# Reshaping a minibinder against rebeccamycin O-methyltransferase

A methionine sits in the middle of this site on rebeccamycin O-methyltransferase from Flavobacteriales. Its flexible, oily side chain projects from a helix, with nonpolar residues on one side and glutamates on the other. A 68-residue minibinder lay across it, using mainly its third and fourth helices.

Target sequence: MEQKDLKILAQNLANPQGEKGIQIGEMMNETNIGMTLESIKTLLIEDDEHILEIGHGNAAHVKSLLTLAQNLKYTGIDISETMHLEAKRLNETFKDQAEFVLYEGKKLPFEDKTFDKIFTVNTVYFWEDPVEYLNEIYRVLKKNGTFVLTFGQRDFMETLPFTQFDFTLYNSDEMEETVSKSLFKRMKISEKEEEIKSKTGDELIKRNYTVLTIKK

Starting binder: SKVREHLMKLLEEAIESGDYSIFLKEVRKYFSDSQAELLEKLVKRNVKNGDVAFLKILIFYIIYIVFD

Modelled complex:
């Protein structure tokens, strides 16, 4: 794989664009679903809650999220116009409960203390100013609210040659230190290993990732 | 891994020949049914459109994310 192709892949993973971005969104959904479901499980969603997802991709998973409790409201926010439009298309039948917002990636366009629960999966590598962004998340999260931050650990991510381009990689301790510099004061680290056997059972797929549970 | 190298080699051979049948048969041995169906869809779509360079990028991503 040539260096220019790896850079194109990395750019599309950070911000999918156009018709090719739709295919990237389908791939990301298929490859990320395990981490996404674990993040949602960790949120412990309850009746009548308002949930924010940051970087939702095509949001094919949102219909399942909406079944977890009664009277849920979901807001998804993404920098990609392509993902914004795909998410709306795939969730049109749920528009009374699910809304999607396109934004520039720095300021969250929401009022203080709007959301009961917030989660994000595989976005932290692209945060320009992580501490400032964490403080924005803190602002829109309700008191006693939960933020779940899920990401691939450096040891796994650095084996992928496309992560050399515009990714910032973290281990759990580095992200804990980063969060400790923000307004958030309480967190719990959970390190996970995702194992998937091939169809024949001959090869194990192992991804080391971290789930940070952060409380306001 | 040996699986990564094997599948990438078969993909390069398929791109060169224009015949993806050997690659797709081998993919079915390693990927789940849903993953294999997605891969077949992506191959068919991008070959039809002449987007071989983009197809290579897509397959590279899936193989490297899925296999150690």
């Amino acid at each position: 794989m040539e260096q220019k192709d790896l850079k194109i892949l990395a750019q599309n993973l950070a911000n999918p664009q156009g018709e090719k971005g739709i295919q990237i969104g389908e791939m990301m959904n298929e490859t990320n679903i395990g981490m996404t479901l674990e993040s949602i499980k960790t949120l412990l969603i309850e009746d009548d809650e308002h949930i924010l997802e940051i970087g939702h991709g095509n949001a094919a998973h949102v219909k399942s999220l909406l079944t977890l409790a009664q009277n849920l409201k979901y807001t998804g926010i993404d920098i990609s116009e392509t993902m914004h439009l795909e998410a709306k298309r795939l969730n049109e039948t749920f528009k009374d409960q699910a809304e999607f917002v396109l934004y520039e990636g720095k300021k969250l366009p929401f009022e203080d203390k709007t959301f009961d629960k917030i989660f994000t999966v595989n976005t932290v590598y692209f945060w320009e100013d992580p501490v400032e962004y964490l403080n924005e998340i803190y602002r829109v999260l309700k008191k006693n609210g939960t933020f779940v931050l899920t990401f691939g650990q450096r040891d796994f991510m650095e084996t992928l040659p496309f992560t050399q381009f515009d990714f910032t990689l973290y281990n759990s301790d580095e992200m804990e230190e980063t969060v400790s510099k923000s307004l958030f004061k309480r967190m719990k680290i959970s390190e996970k290993e995702e194992e998937i056997k091939s169809k024949t059972g001959d090869e194990l797929i192992k991804r080391n990732y971290t789930v940070l549970t952060i409380k306001k | 891994s040996k699986v990564r190298e094997h599948l990438m080699k078969l993909l390069e051979e398929a791109i060169e020949s224009g015949d993806y049948s050997i690659f797709l048969k081998e993919v079915r041995k390693y990927f789940s049914d849903s993953q294999a169906e997605l891969l077949e869809k992506l191959v068919k779509r991008n070959v039809k459109n002449g987007d071989v360079a983009f197809l290579k990028i897509l397959i590279f991503y899936i193989i490297y994310i899925v296999f150690d």

All structures and binding outcomes here were predicted by computer, not measured. Each variant was made from the best design so far, called the parent, and compared with it. Mutated residues belong to the binder, and the residues they contact belong to the target.

## Phe31 to Glu, Ile62 to Met

Binder Phe31, in a loop, grazed target Lys199, while Ile62, in the fourth helix, rested on the central methionine, Met27. The variant showed poorer predicted binding. Glu31 formed no salt bridge with the lysine and Met62 still lay against Met27, so the contacts offered little explanation.

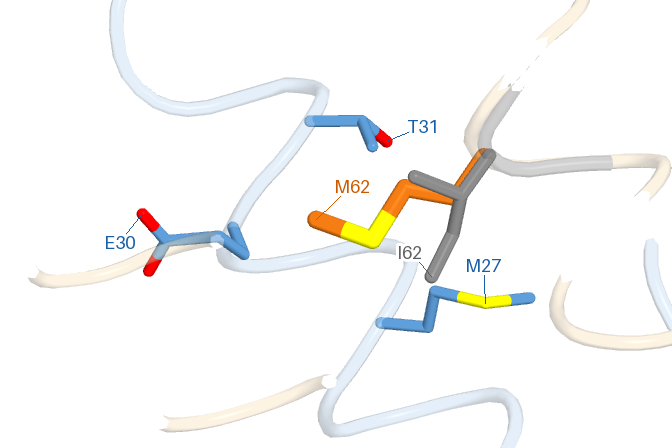
Ile62 to Met near target Met27, Glu30 and Thr31, with the old side chain gray, the new one orange and target residues blue. Each close-up shows one of several predicted models, with close polar atoms joined by dashes; the text counts only contacts that most of the models share.

## Val3 to Ile, Ile57 to Leu, Tyr61 to His

Val3, in the first helix, touched target Glu203. In the fourth, Ile57 met Asp5, Ile8 and Leu9, while Tyr61 filled a pocket of Leu9, Leu13, Met27, Thr31 and Phe162, hydrogen bonding to Thr31. Predicted binding was severely impaired. Ile3 and Leu57 kept the old contacts, but His61 lost Thr31. The smaller, more polar ring may have filled the pocket less well, though its share of the loss was unknown.

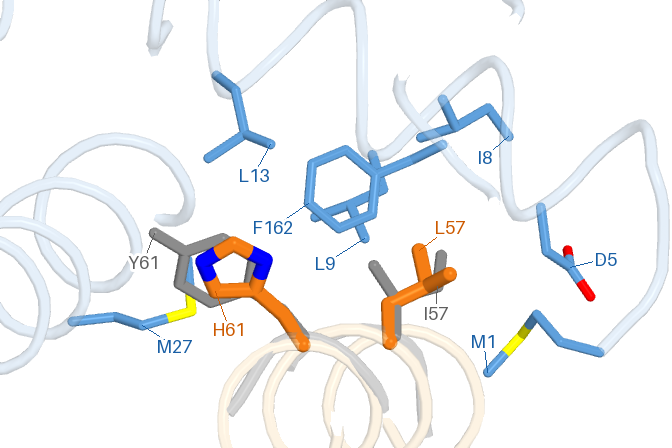
Tyr61 to His and Ile57 to Leu among target Ile8, Leu9, Leu13, Met27 and Phe162.

## Asn46 to Met, Phe54 to Trp, Val66 to Trp

Asn46, in the third helix, hydrogen bonded to target Gln23. In the fourth, Phe54 covered Lys20, Gln23 and Ile24, and Val66 brushed Ile205. The modelled interface became less stable. Met46 lost the hydrogen bond, and Trp54 bonded to Gln23 but left Ile24. Trp66 reached Glu30, Thr31 and Ile196, its bulk perhaps disturbing the third helix, which lost polar links to target Glu26 and Glu30.

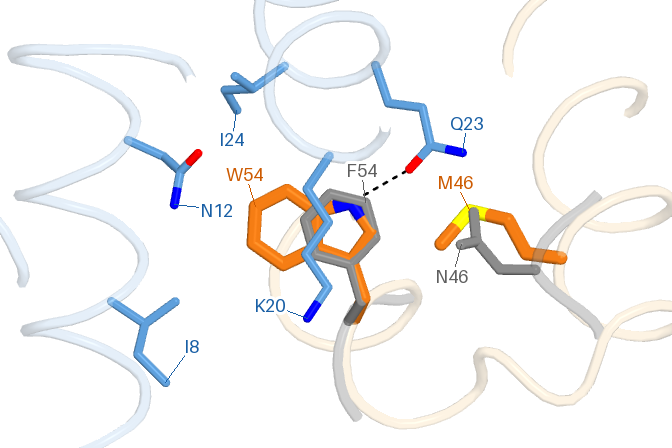
Phe54 to Trp and Asn46 to Met near target Asn12, Lys20, Gln23 and Ile24.

## Val66 to Thr, Asp68 to Ser

Val66 and the terminal Asp68 only skimmed a target loop, at Ile205 and Leu204 respectively. These mutations seemed to help in the prediction. Thr66 remained in light contact, while Ser68 hydrogen bonded to the backbone of Lys206. Removing a negative charge near a loop carrying Asp202 and Glu203 may also have contributed. This variant became the parent.

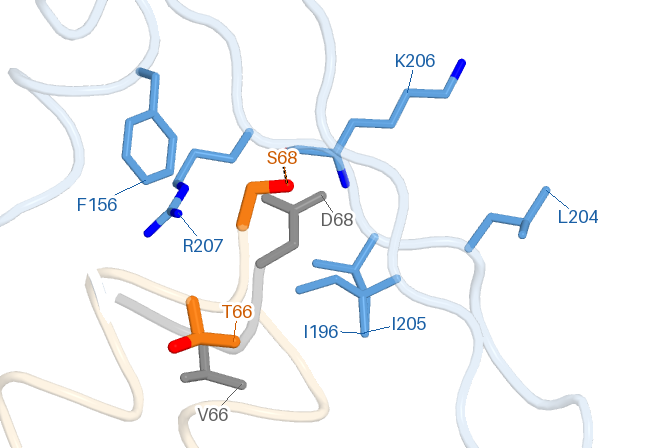
Asp68 to Ser and Val66 to Thr beside target Leu204, Ile205, Lys206 and Arg207.

## Gln35 to Val, Asn46 to His

In the third helix, Gln35 lightly touched target Glu30 and Asn46 bonded to Gln23. Compared with the parent, the variant lost predicted affinity. His46 preserved the hydrogen bond and Val35 stayed marginal, leaving the cause unclear, although valine generally suits helices less well than glutamine.

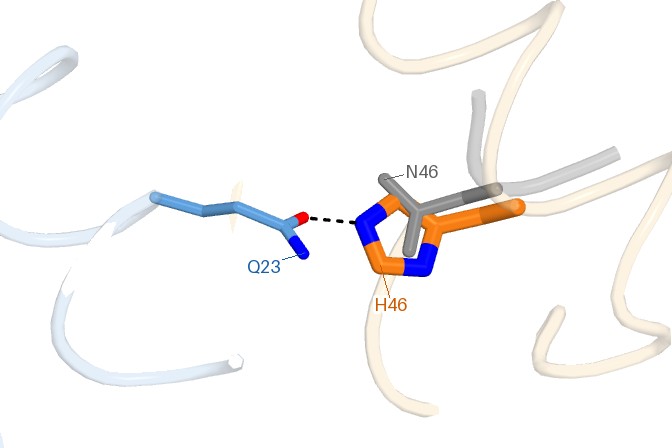
Asn46 to His beside target Gln23.

## Asn46 to Ser, Ile65 to Val

Asn46 held target Gln23, and Ile65, late in the fourth helix, lay against Thr31 and Phe156. With both shortened, the binder was predicted to be a looser partner. Ser46 made no lasting contact, and Val65 exchanged Phe156 for Leu160 and Phe162. Lost reach at either position could account for this.

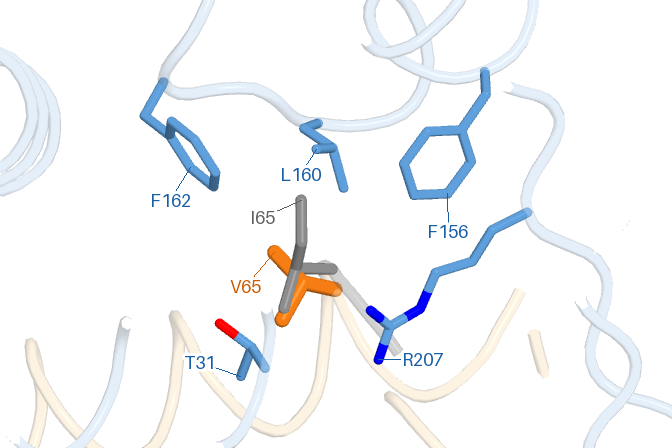
Ile65 to Val near target Thr31, Phe156, Leu160 and Phe162.

## Asp51 to Asn, Leu58 to Glu, Ile65 to Leu

Asp51, in a loop, grazed target Lys20. Leu58, in the fourth helix, sat on Gln23, Ile24 and Met27, and Ile65 on Thr31 and Phe156. The variant showed far poorer computed binding. Asn51 remained peripheral, Leu65 traded Phe156 for Leu160, and Glu58 lost Ile24. The likeliest cost was stripping water from a charged group placed against a nonpolar surface.

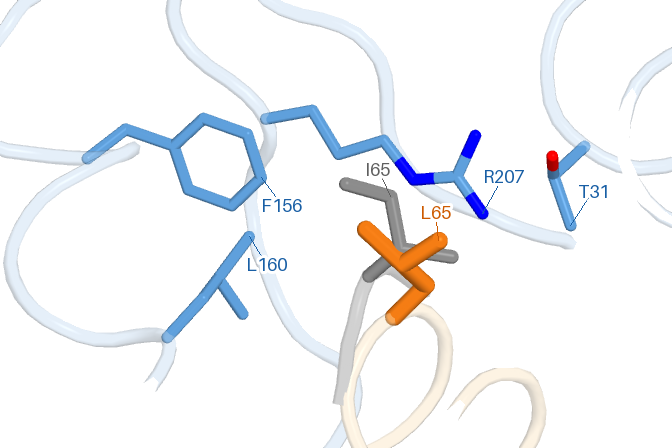
Ile65 to Leu near target Thr31, Phe156, Leu160 and Arg207.

## Phe60 to Leu, Tyr64 to Phe

On the fourth helix, Phe60 spanned target Met1, Leu6 and Pro161, and Tyr64 also leaned on Pro161. The predicted result was weaker binding. Phe64 kept the proline contact, but Leu60 retained only Met1, suggesting that the ring at position 60 had bridged a gap too wide for leucine.

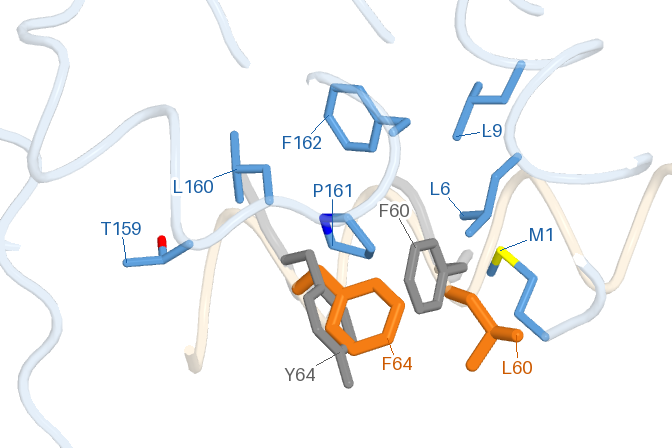
Phe60 to Leu and Tyr64 to Phe near target Met1, Leu6 and Pro161.

## Gln35 to Arg, Tyr61 to Arg, Tyr64 to His

Gln35 brushed target Glu30, Tyr61 occupied the pocket beside Met27, and Tyr64 covered Pro161. The new interface was less stable in the model. Arg35 gained a salt bridge with Glu30 but approached the like-charged Arg207, and His64 made only glancing contacts. Arg61 still bonded to Thr31, but probably paid for bringing a charge among leucines.

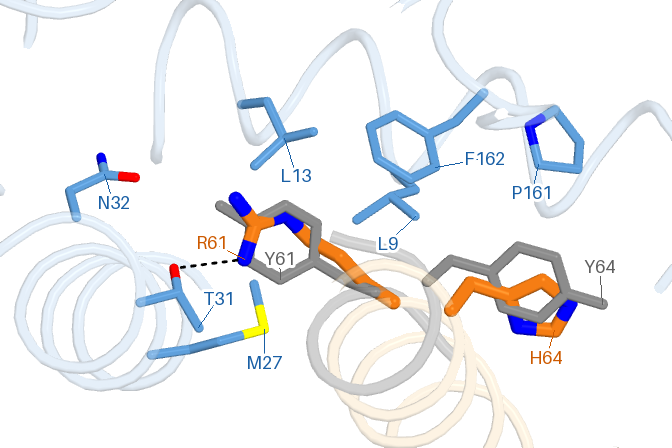
Tyr61 to Arg and Tyr64 to His near target Leu9, Leu13, Met27, Thr31 and Pro161.

## Tyr30 to Glu, Asp33 to Trp, Ile57 to Phe

Tyr30, in the second helix, skimmed target Ser198. Asp33, in the third, formed a salt bridge with Lys199, and Ile57 met Asp5 and Leu9. The mutations appeared to hurt predicted binding greatly. Glu30 of the binder made only faint contacts, Trp33 gave up the salt bridge, and Phe57 shifted from Leu9 toward Met1 and Ile8. Either loss may have mattered.

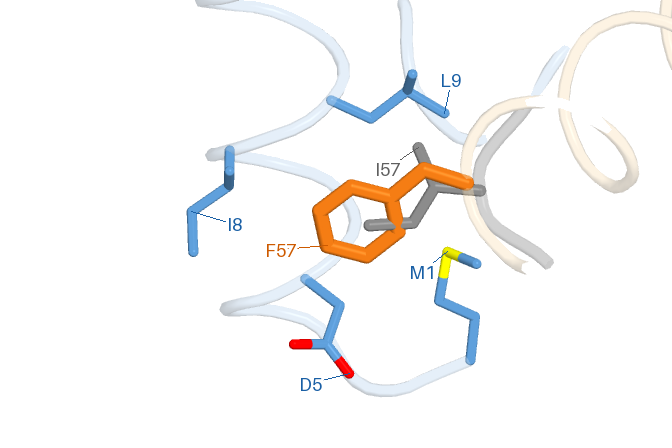
Ile57 to Phe near target Met1, Asp5, Ile8 and Leu9.

## Leu42 to Phe, Tyr61 to His, Ile65 to Met

Leu42, in the third helix, touched target Gln23. Tyr61 filled its pocket and bonded to Thr31, and Ile65 met Thr31 and Phe156. Relative to the parent, this variant gained predicted affinity. Phe42 spread across Gln23, Glu26 and Met27, while Met65 kept Thr31 and Phe156 and extended to Leu160 and Arg207. His61 again lost Thr31, so broader packing at the other positions plausibly outweighed that loss. All three mutations were carried forward.

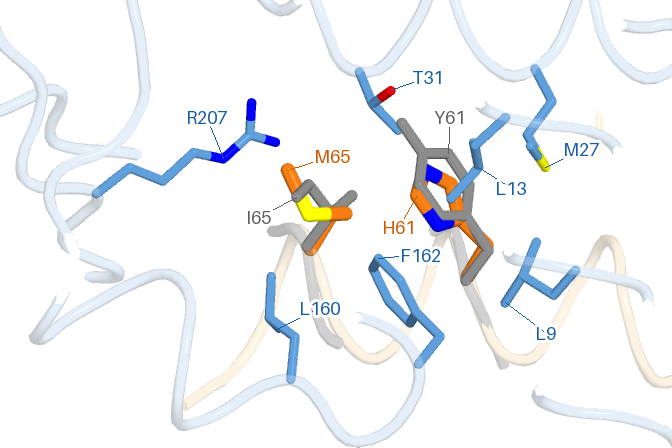
Tyr61 to His and Ile65 to Met near target Leu13, Met27, Thr31, Leu160 and Phe162.

## Asn49 to Lys, Ala53 to Arg, His61 to Phe

Asn49, in the third helix, and Ala53, in the fourth, had no persistent target contacts. His61 touched Leu9, Leu13, Met27 and Phe162. The changed binder was predicted to be a tighter partner. Lys49 formed a salt bridge with Glu19, as did Arg53 with Asp5, despite the nearby positive Lys4. Phe61 recovered packing against Thr31 with a wholly nonpolar ring. The rim charges and the ring could each have helped, and this variant became the parent.

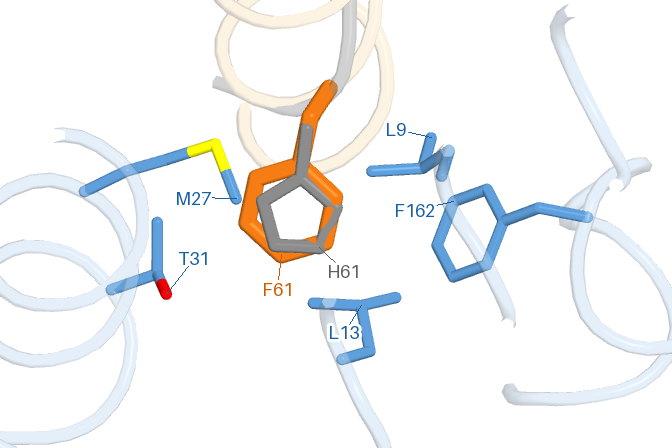
His61 to Phe among target Leu9, Leu13, Met27, Thr31 and Phe162.

## Lys56 to Ile, Met65 to Phe

Lys56, in the fourth helix, lay against target Met1, and Met65 against Thr31, Phe156, Leu160 and Arg207. The variant showed much poorer predicted binding. Ile56 nearly lost Met1, while Phe65 kept the same neighbors. Contacts alone did not explain so large a drop, though a rigid ring may have fitted less easily than flexible methionine.

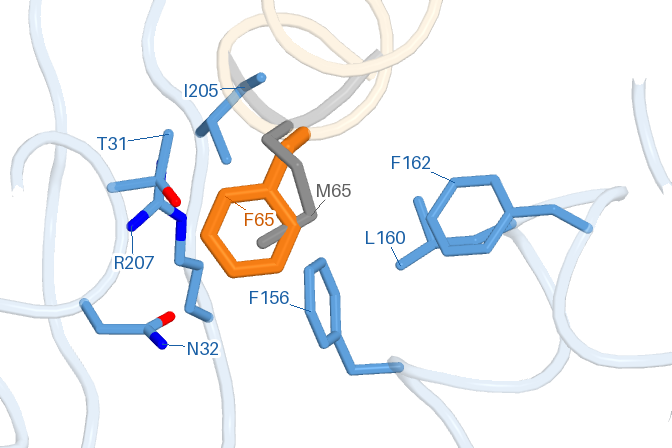
Met65 to Phe near target Thr31, Phe156, Leu160 and Arg207.

## Arg45 to Ile, Phe54 to Met, Phe61 to Tyr

Arg45, in the third helix, rested on target Gln23 and formed a salt bridge with Glu26. Phe54 covered Lys20, Gln23 and Ile24, and Phe61 filled the pocket. Computed binding was impaired. Tyr61 restored the hydrogen bond to Thr31, but Ile45 lost the salt bridge and Met54 held only Lys20. Those losses probably exceeded any benefit from the hydroxyl.

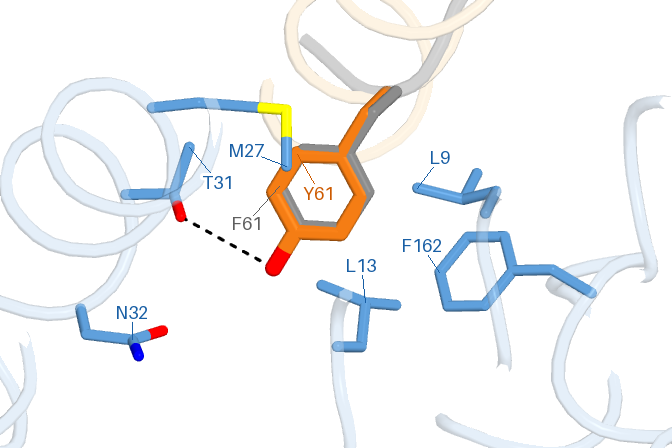
Phe61 to Tyr among target Leu9, Leu13, Met27, Thr31 and Phe162.

## Tyr30 to Trp, Phe42 to Ile, Ile57 to Phe

Tyr30 bonded to the target backbone at Ser198 and Lys199 and touched Thr200. Phe42 covered Gln23, Glu26 and Met27, while Ile57 met Met1, Asp5, Ile8 and Leu9. The predicted interface became far less stable. Trp30 lost the Ser198 bond, Ile42 merely brushed Gln23, and Phe57 again left Leu9. Poorer packing on the target's helices was a likely contributor.

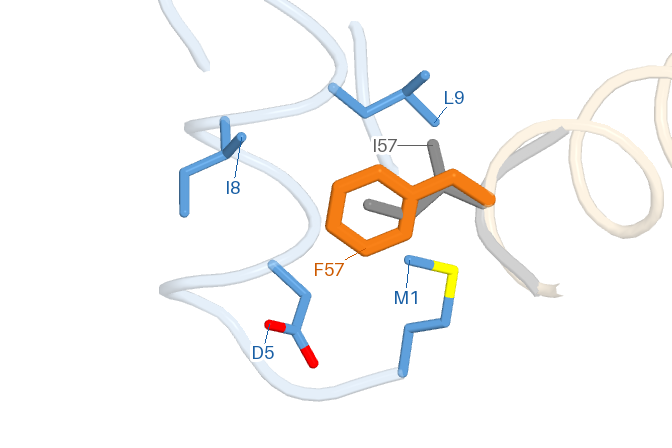
Ile57 to Phe beside target Met1, Asp5, Ile8 and Leu9.

## Ser1 to Asp, Phe61 to His

The terminal Ser1 hydrogen bonded to target Glu203, and Phe61 sat in the pocket beside Met27. These mutations seemed to hurt modelled binding. Asp1 lost its contact, perhaps repelled by the glutamate, and His61 once more fell short of Thr31, consistent with a preference for the larger, less polar ring.

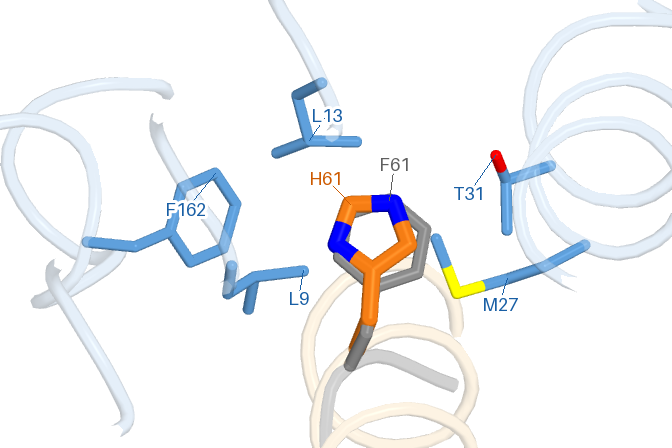
Phe61 to His among target Leu9, Leu13, Met27, Thr31 and Phe162.

## The resulting design

The best design was the variant that introduced Lys49, Arg53 and Phe61, having inherited Phe42, Met65, Thr66 and Ser68. Its interface was modelled with confidence, and it was predicted to bind far better than the starting binder.

Final binder: SKVREHLMKLLEEAIESGDYSIFLKEVRKYFSDSQAELLEKFVKRNVKKGDVRFLKILIFFIIYMTFS

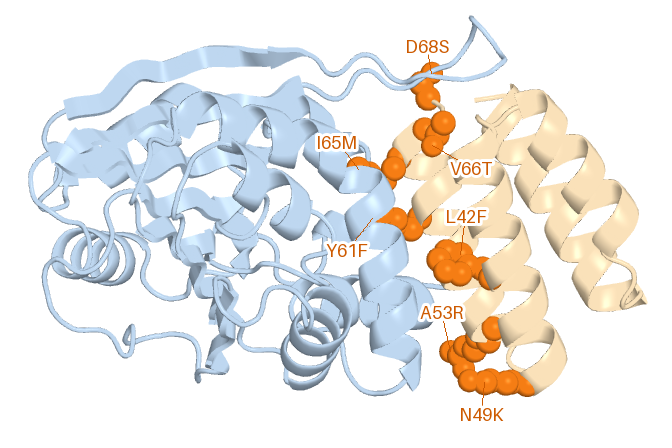
The final complex, with the target pale blue, the binder pale orange and side chains that differ from the start shown as orange spheres.

## What this target wants

Because mutations always came in groups, preferences at single positions remain inferences. The predictions favored a nonpolar core built on the binder's fourth helix: Phe54 and Leu58 over target Ile24, Ile57 against Leu9, Phe60 and Tyr64 on Pro161, Phe61 in the pocket beside Met27, and flexible Met65 reaching Phe156 and Leu160. Phe42 extended this cover from the third helix.

At the rim they favored complementary charges, pairing binder Arg45, Lys49 and Arg53 with target Glu26, Glu19 and Asp5, and binder Asp33 and Asp51 with Lys199 and Lys20. Binder Asn46 supplied a hydrogen bond to target Gln23, while Tyr30 and the small polar Ser1, Thr66 and Ser68 held the target loop from Ser198 to Ile205.

They argued against charges at binder positions 58 and 61, acids at the chain ends, smaller side chains at 42, 54 and 60, and phenylalanine at 57 or 65.